# Fitting a minibinder to the helices and strands of GrpE

A phenylalanine on a strand of GrpE, the bacterial nucleotide exchange factor for DnaK, was the landmark of this site. Beside it lay a helical surface of alanines and larger aliphatic residues, edged with acidic side chains.

Target sequence: MSEQKQEFENENAENSEHLQDENLQNIEDVEQNKLQKDYDELKDKYMRANAEFENIKKRMEKEKLSAMAYANESFAKDLLDVLDALEAAVNVECQDEISLKIKEGVQNTLDLFLKKLEKHGVALIKDEKEFDPNLHEAMFHVDSENHQSGEVVQVLQKGYKIADRVIRPTKVSVAK

Starting minibinder: SSSSRAIRLIVAALAGYGPTPEVREAIRRVRERGHDEAARQAEPLVDDPLLSVSVLKVLRNALR

Here is the predicted structure of the unmutated complex.
Amino acid sequence: MSEQKQEFENENAENSEHLQDENLQNIEDVEQNKLQKDYDELKDKYMRANAEFENIKKRMEKEKLSAMAYANESFAKDLLDVLDALEAAVNVECQDEISLKIKEGVQNTLDLFLKKLEKHGVALIKDEKEFDPNLHEAMFHVDSENHQSGEVVQVLQKGYKIADRVIRPTKVSVAK
Amino acid sequence: SSSSRAIRLIVAALAGYGPTPEVREAIRRVRERGHDEAARQAEPLVDDPLLSVSVLKVLRNALR
Repeated sequence: MSEQKQEFENENAENSEHLQDENLQNIEDVEQNKLQKDYDELKDKYMRANAEFENIKKRMEKEKLSAMAYANESFAKDLLDVLDALEAAVNVECQDEISLKIKEGVQNTLDLFLKKLEKHGVALIKDEKEFDPNLHEAMFHVDSENHQSGEVVQVLQKGYKIADRVIRPTKVSVAK
Repeated sequence: SSSSRAIRLIVAALAGYGPTPEVREAIRRVRERGHDEAARQAEPLVDDPLLSVSVLKVLRNALR
């Protein structure tokens, strides 16, 4: 009776301590799982925020480079009439020495002006024999023995671009 | 006289004026030779202060 009662009480005490240890372990496991979930959620938010910041930085840098590249577009458009007047003077036909020297002086001024514009990304559209509707506007169709049909024969008005953007297409005559 | 006319045209171009009388005469001559399309294309540009020198060159090349 005494021995069996002592064993019964010892078994109940051991079972009670074991149940308390399991409850403490279960509480610690729940808290550790909650902390892990909170950490994972915070980590995900942090990674998403970093990715968003990197995307914003890349977009802002791209916008800055674009704004710098095209900053002078409106100003350059306003200067095209001045370039056209110089070009028109160069294109006056003449044979006498005095007029040719004057045209040479105007040509040198035009060349210097174009060099200064190149420093700011503004450049002539290069003269090409092949017609390109992205770069040229056909104003005249002319007969030419020296050109295939559709080729550029003569430049009527120089076109200009800023970086890769066409400010104004080149106006040309094309062969019939 | 030829030198004076060329200098006058150069100065006019720099001042933003086109050679309107010369373009009109070139259009007349181009029509006389049967180049009616070239004349028609040039007509709206006769008074253009910036394009008319180039137009004159196109018309004169057609007469050669």

All structures were computed rather than measured, and every verdict on binding is a prediction drawn from a modelled interface.

The binder's first helix laid Leu9, Ile10, Ala13 and Leu14 against the target's helices. Its third helix covered the target's Phe140, and its fourth spanned both surfaces. Below, residues numbered up to 64 are the binder's, and all higher numbers are the target's. Each variant was made from the best design so far, called the reference.

## Alanine 13 to glutamate, leucine 14 to phenylalanine

These changes were predicted to weaken binding greatly, and the variant had no reliable docked position. Ala13 had rested on the target's Ala88 and Ala89, and Leu14 on Leu86, Ala89 and Val106. A charge and a rigid ring probably suited this close, nonpolar fit poorly, though either could have been responsible.

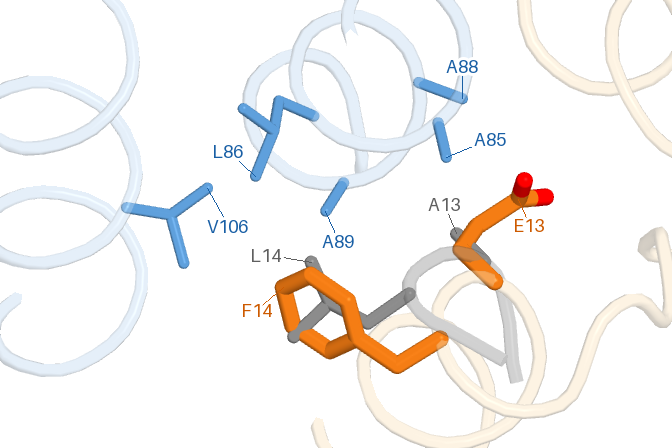
Alanine 13 to glutamate and leucine 14 to phenylalanine near Leu86, Ala88, Ala89 and Val106, with old side chains gray, new ones orange and target residues blue. Only one of the repeated predictions is pictured each time, with dashes for its possible hydrogen bonds; the description keeps to bonds found in a majority of the models.

## Leucine 9 to arginine, glutamine 41 to glutamate, aspartate 48 to alanine, valine 55 to isoleucine

After these changes, the predicted affinity was far lower, with no convincing complex. Leu9 had covered the target's Val92, Gln41 and Val55 had touched Phe140, and Asp48 had no steady partner. Arginine may have spoiled a hydrophobic contact, or isoleucine crowded the ring.

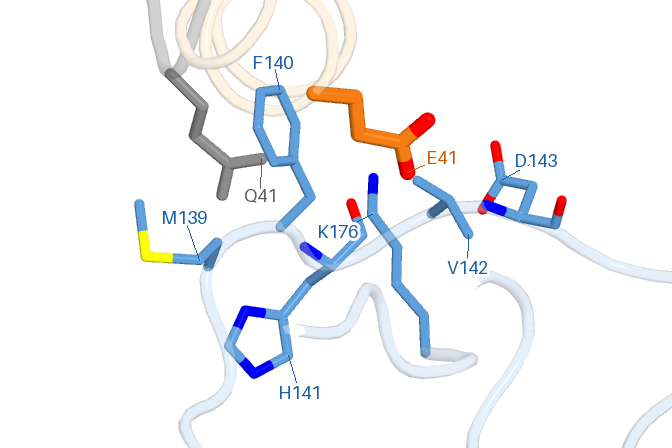
Glutamine 41 to glutamate near Met139, Phe140 and His141, with the variant laid onto the earlier pose.

## Glutamate 37 to serine, glutamine 41 to methionine, alanine 42 to glycine, lysine 57 to valine

Against the reference, this variant lost heavily on predicted binding, and its placement was uncertain. Serine could not replace Glu37's salt bridge to Lys176, nor methionine Gln41's hydrogen bond to the His141 backbone. Glycine removed a methyl group from Phe140 and may have loosened the third helix. Lys57 had only grazed the target.

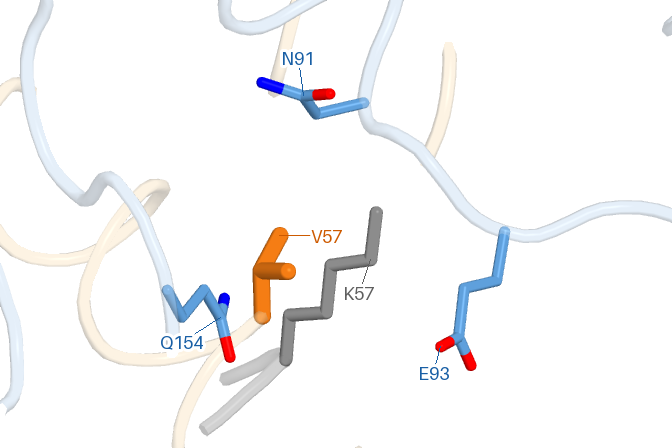
Lysine 57 to valine near Asn91, Glu93 and Gln154, with the variant laid onto the earlier pose.

## Isoleucine 7 to arginine, tyrosine 17 to lysine, alanine 38 to valine, valine 53 to isoleucine

With these changes in place, the binder was predicted to bind better, and it became the reference. Arg7 kept the old packing on Ile102 and added a salt bridge to Asp96, a natural use of a long aliphatic stem with a charged tip. Val38 packed on Phe140, which alanine had scarcely reached. Ile53 lay on Ala88 and Asn91 but gave up Val92, and position 17 had no steady contact before or after.

Elsewhere, Val58 gained Leu156, while the Ser3–Asp96 hydrogen bond, the Ile10–Ile102 contact and the Arg60–Glu93 salt bridge disappeared. Arg7 and Val38 offered the readiest explanation for the gain, but neither was tested alone.

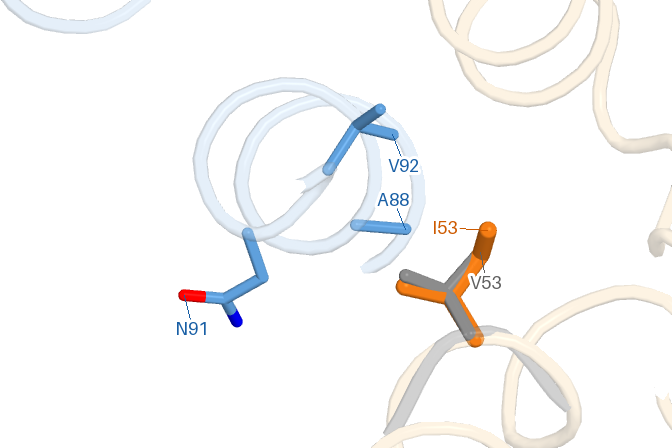
Valine 53 to isoleucine beside Ala88, Asn91 and Val92.

## Isoleucine 10 to glutamine, leucine 45 to asparagine, leucine 51 to phenylalanine, valine 58 to alanine

In terms of modelled binding, this set left the binder far inferior to the reference, and no dependable pose emerged. Polar amides replaced Ile10, which had lain on Val92, Ser99 and Lys103, and Leu45, which had covered Met139 and Phe140. Alanine shortened Val58's reach toward Phe140 and Leu156, while a ring replaced Leu51 beside Gln157 and Lys171. Both halves of the interface probably lost hydrophobic packing.

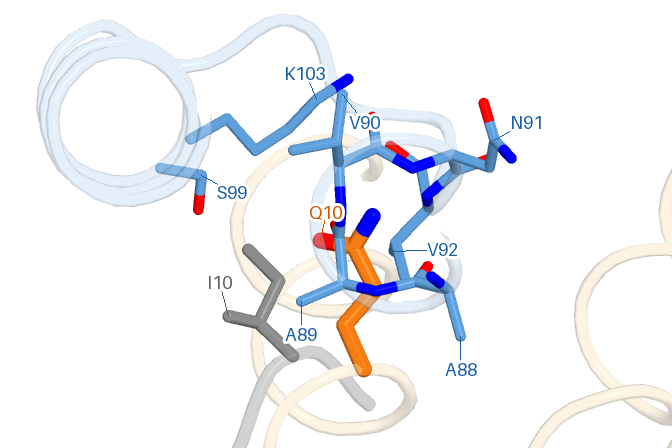
Isoleucine 10 to glutamine near Val92, Ser99 and Lys103, with the variant laid onto the earlier pose.

## Serine 2 to proline, glutamine 41 to glutamate

This pair left predicted binding about as it was, so the reference stayed. Glu41 preserved the packing on Phe140 and the bond to the His141 backbone, and added a hydrogen bond to the histidine side chain. Position 2 had no steady partner either way. The contacts did not explain why the extra bond brought no gain.

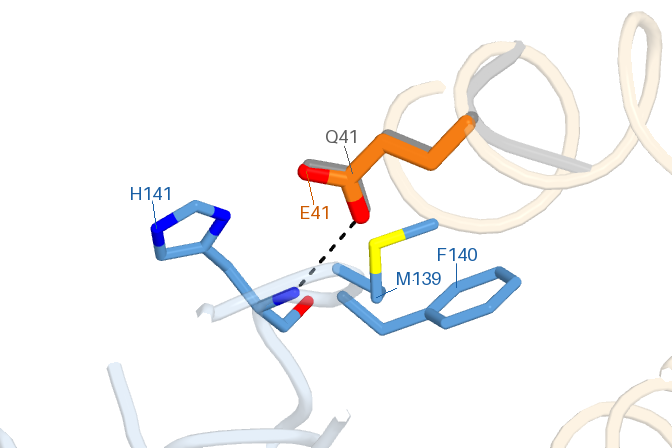
Glutamine 41 to glutamate beside Met139, Phe140 and His141.

## Isoleucine 10 to phenylalanine, leucine 14 to methionine, glutamine 41 to arginine, arginine 64 to aspartate

After these changes, the computed affinity was much lower. Phe10 left Val92, Ser99 and Lys103 for Ala89, Ile102 and Val106, while Met14 lost Val106, suggesting that the ring had intruded on its neighbour's space. Arg41 stayed on Phe140 but bonded to the backbone of Met139 instead of His141. Asp64 gave up the salt bridge to Glu93. The Arg7–Ile102, Glu37–Lys176 and Leu45–Met139 contacts also went.

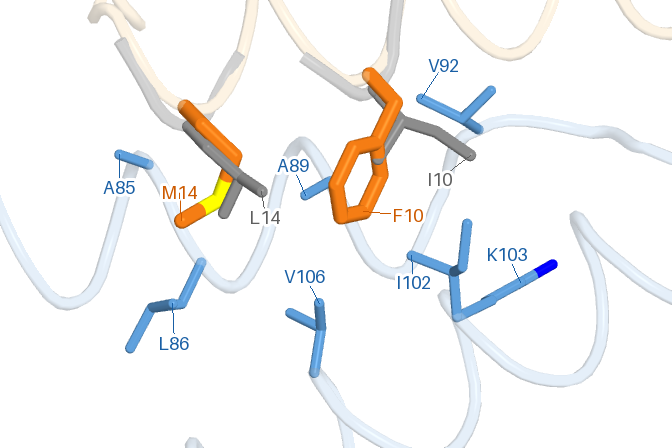
Isoleucine 10 to phenylalanine and leucine 14 to methionine among Leu86, Ala89, Val92, Ile102, Lys103 and Val106.

## Glutamine 41 to glutamate, serine 52 to alanine

Against the reference, this variant won on predicted binding, and both changes were carried forward. Glu41 again added a hydrogen bond to the His141 side chain, a good partner for a carboxylate, while Leu51 slipped off Lys171. Position 52 had no steady target contact, though alanine may have stabilized the fourth helix. Since Glu41 had only tied when paired with Pro2, the gain could not be assigned to it alone.

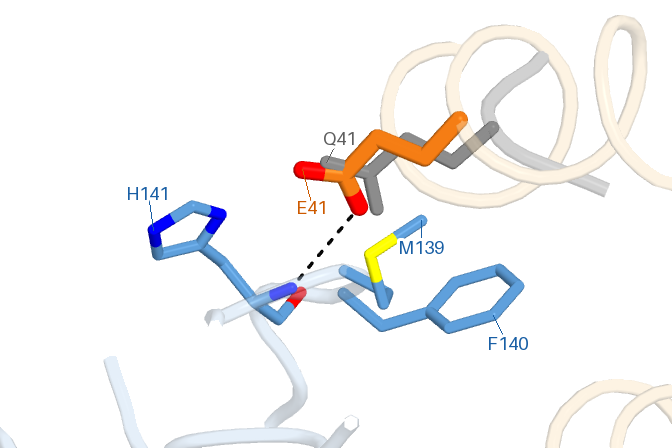
Glutamine 41 to glutamate against Met139, Phe140 and His141.

## Glutamate 41 to tyrosine, leucine 50 to tyrosine, leucine 51 to valine, asparagine 61 to arginine

With this set, the binder was expected to bind far worse. Tyr41 still touched Phe140 but no longer bonded to His141. Tyr50 stayed on Asp81, Asp84 and Ala85, and Val51 on Gln157. Arg61 gained a hydrogen bond to Gln154, and Lys57 packed on Asn91, but the Ser54–Gln154 backbone bond and the Val58–Leu156 and Arg7–Ile102 contacts were lost. A weaker hold on the strands was a reasonable explanation.

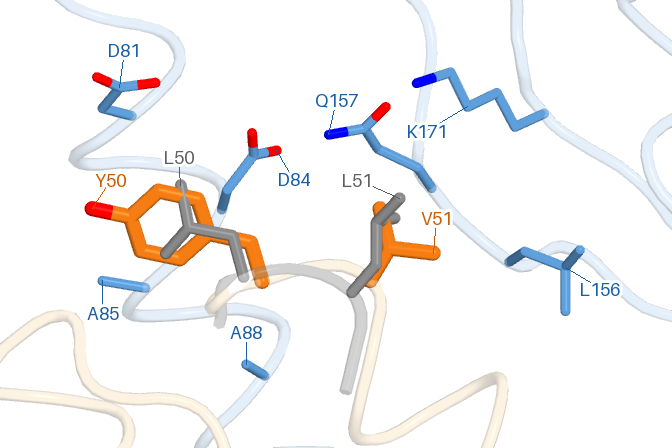
Leucine 50 to tyrosine and leucine 51 to valine near Asp81, Asp84, Ala85 and Gln157.

## Arginine 7 to isoleucine, glutamate 41 to glutamine

For computed binding, these reversions made the binder inferior to the reference. Packing on Ile102 and Phe140 survived, but the salt bridge to Asp96 and the bond to the His141 side chain did not. Ser3 bonded to Asp96 again, Ile10 regained Ile102 and Leu51 reached Leu156, evidently without making up the difference. At least one of the charged residues therefore seemed useful.

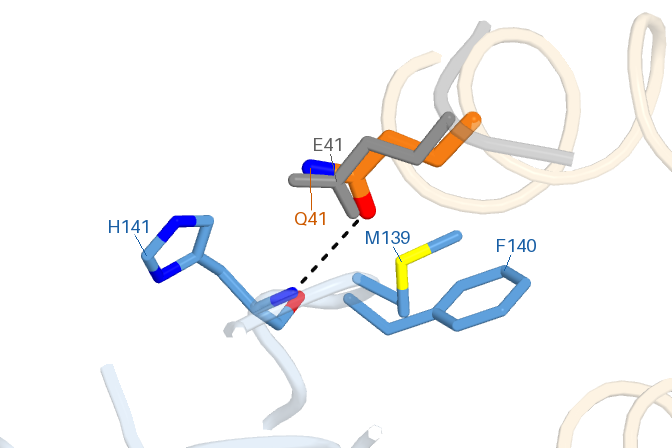
Glutamate 41 to glutamine beside Met139, Phe140 and His141.

## Alanine 6 to valine, alanine 13 to lysine

The predicted effect was a sharp weakening of binding, with no trustworthy pose. Ala6 had brushed the target from Val92 to Ser99, and Ala13 had sat on Ala88 and Ala89. With both glutamate and lysine at position 13 now in poorly ranked variants, bulk or burial of charge seemed a likelier problem than the charge's sign.

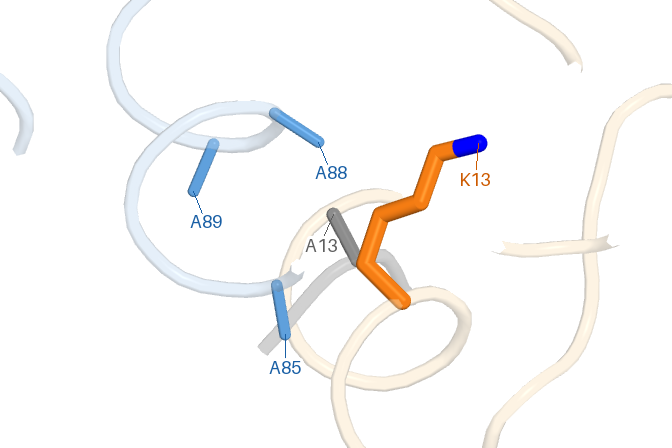
Alanine 13 to lysine beside Ala85, Ala88 and Ala89.

## Alanine 13 to histidine, leucine 14 to phenylalanine, leucine 50 to valine, valine 55 to tryptophan

After these changes, the expected affinity was far lower, and the binder could not be placed reliably. Rings replaced Ala13 and Leu14 against the target's helices, and Val55 against Phe140, any of which could have held the surfaces apart. Valine also offered less reach than Leu50 toward Asp81, Asp84 and Ala85.

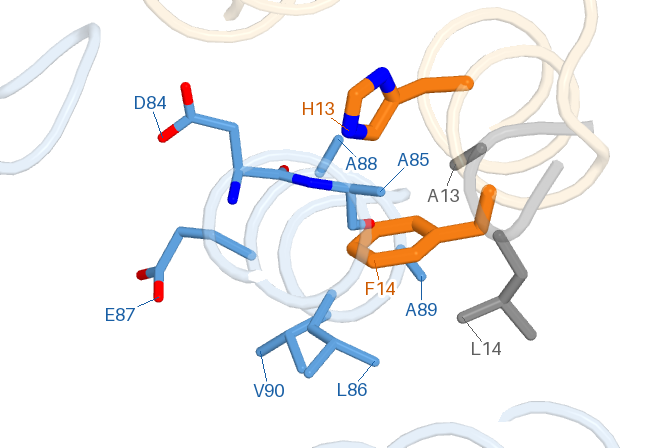
Alanine 13 to histidine and leucine 14 to phenylalanine near Leu86, Ala88 and Ala89, with the variant laid onto the earlier pose.

## Isoleucine 10 to valine, glycine 16 to glutamate, glutamate 37 to leucine, glutamate 41 to aspartate

This variant lost to the reference on modelled binding by a wide margin, and its docking was unresolved. The shorter valine and aspartate may have fallen short of Ile10's partners, Val92 and Lys103, and Glu41's partner His141. Leucine could not form a salt bridge with Lys176, and glutamate added charge where Gly16 had skimmed Ala85.

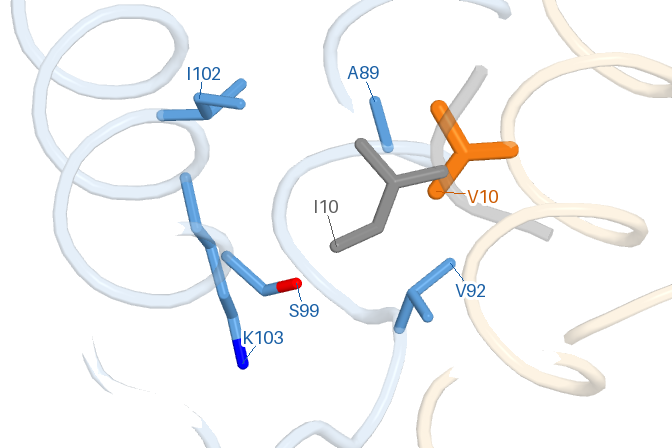
Isoleucine 10 to valine near Val92, Ser99, Ile102 and Lys103.

## Glycine 16 to tyrosine, glutamate 41 to tyrosine, leucine 51 to histidine, valine 58 to tryptophan

Carrying these changes, the binder was predicted to bind much worse, and no credible complex formed in the model. Rings replaced Gly16 near Ala85, Leu51 on Gln157, and Val58 on Phe140 and Leu156, so crowding was a likely cause. Tyrosine at position 41 had also lost the His141 bonds when tried earlier.

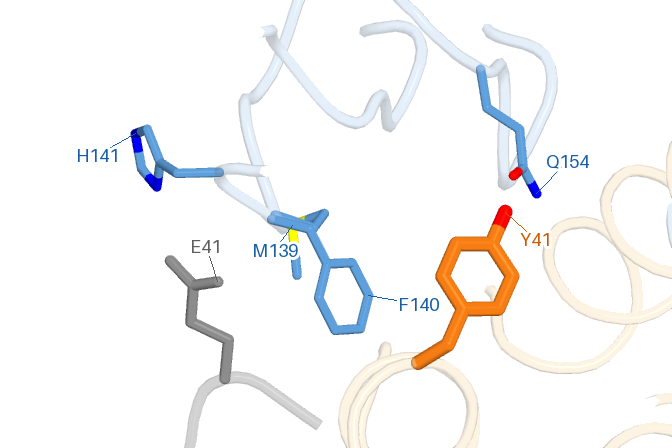
Glutamate 41 to tyrosine near Met139, Phe140 and His141, with the variant laid onto the earlier pose.

## Alanine 6 to glycine, alanine 13 to isoleucine

As to predicted binding, this pair put the binder below the reference. Ile13 still packed on Ala88 and Ala89, and Gly6 touched the target only lightly. Arg7 gained Ile98 and Ser99, and Leu51 gained Leu156, but Leu14 lost Leu86 and Val106. The larger side chain at position 13 may have levered its neighbour away, although glycine could also have loosened the helix.

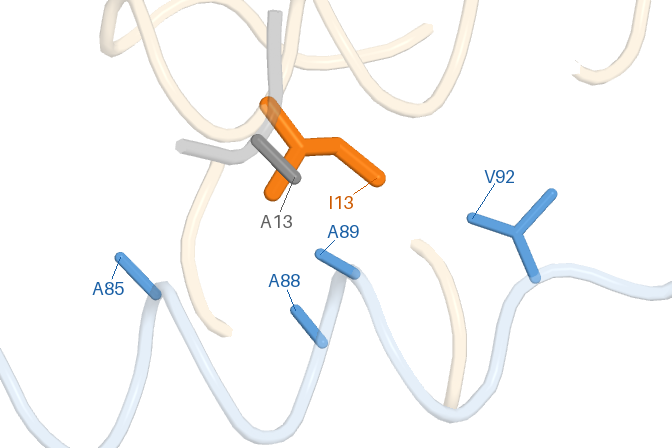
Alanine 13 to isoleucine among Ala85, Ala88, Ala89 and Val92.

## Alanine 6 to tyrosine, arginine 7 to isoleucine, isoleucine 10 to tryptophan, alanine 42 to arginine

These changes were predicted to weaken binding severely, leaving no well-defined pose. Isoleucine removed the charge that had paired with Asp96. The other changes brought much larger side chains to Ala6 and Ile10, both near Val92, and to Ala42 on Phe140, probably overfilling the interface.

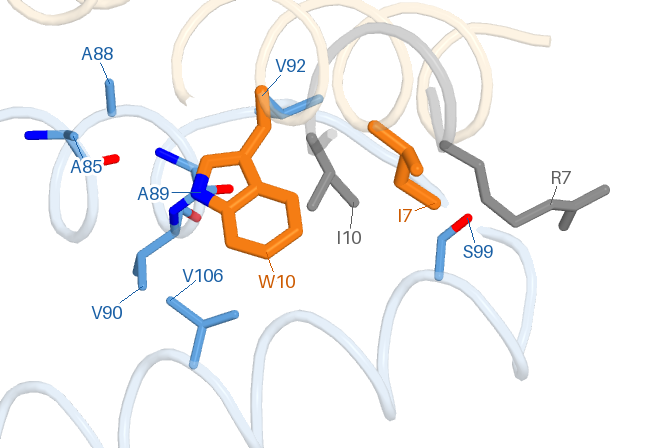
Isoleucine 10 to tryptophan and arginine 7 to isoleucine near Ala89, Val92, Ser99 and Val106, with the variant laid onto the earlier pose.

## Proline 21 to aspartate, aspartate 48 to glutamate, alanine 52 to serine, arginine 60 to glutamate

After these changes, the predicted affinity was about the same, and the reference was kept. None of these positions held a steady target contact before or after, though Ser3 regained its hydrogen bond to Asp96. The tie suggested that Ala52 was not essential, at least in this combination.

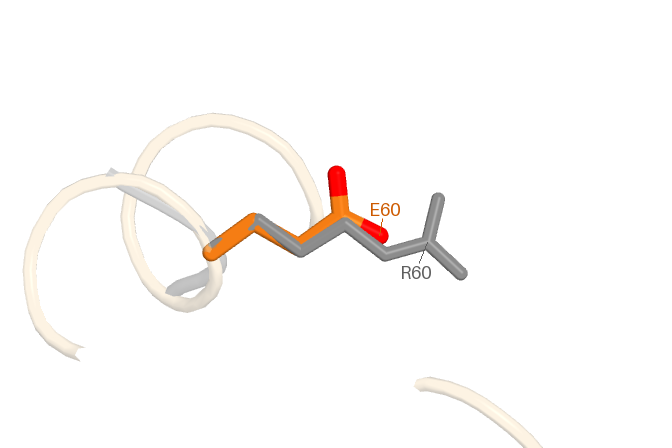
Arginine 60 to glutamate, with no target residue close enough to be drawn.

## The best design

The best design came from the variant pairing glutamine 41 to glutamate with serine 52 to alanine, and it also carried Arg7, Lys17, Val38 and Ile53. It was predicted to bind far better than the starting design, with a confidently modelled interface.

Final sequence: SSSSRARRLIVAALAGKGPTPEVREAIRRVRERGHDEVAREAEPLVDDPLLAISVLKVLRNALR

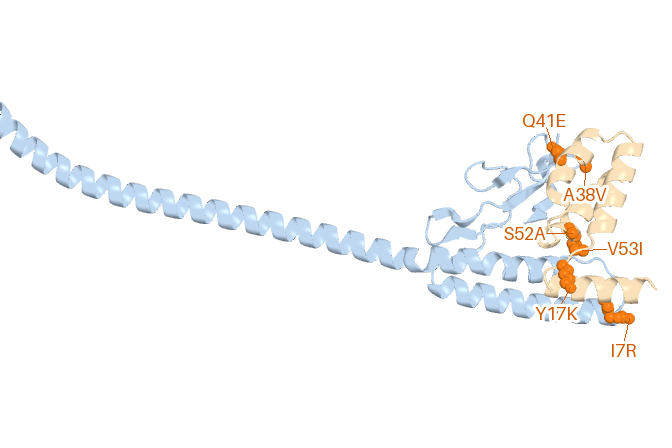
The whole final complex, with the target pale blue, the binder pale orange and side chains that differ from the start as orange spheres.

## What GrpE wanted from a binder

On the target's helices, the predictions favored a close aliphatic fit: Leu9 and Ile10 on Val92, a small Ala13 over Ala88 and Ala89, and Leu14 reaching Leu86 and Val106. Every variant that altered position 10, 13 or 14 fared worse, though always with other changes present. Leu50 and Ile53 extended this surface.

On the strands, they favored compact nonpolar side chains around Phe140, supplied by Val38, Ala42, Leu45, Val55 and Val58, with Ser54 hydrogen bonding to the backbone at Gln154 and Leu156. At the edges, they favored long charged side chains with a matching partner: Arg7 for Asp96, Glu37 for Lys176 and Glu41 for His141.

The changes to avoid, on these predictions, were added rings in the tightly packed positions, charged or polar groups on the nonpolar patches, and shortened side chains where the existing ones already reached the target.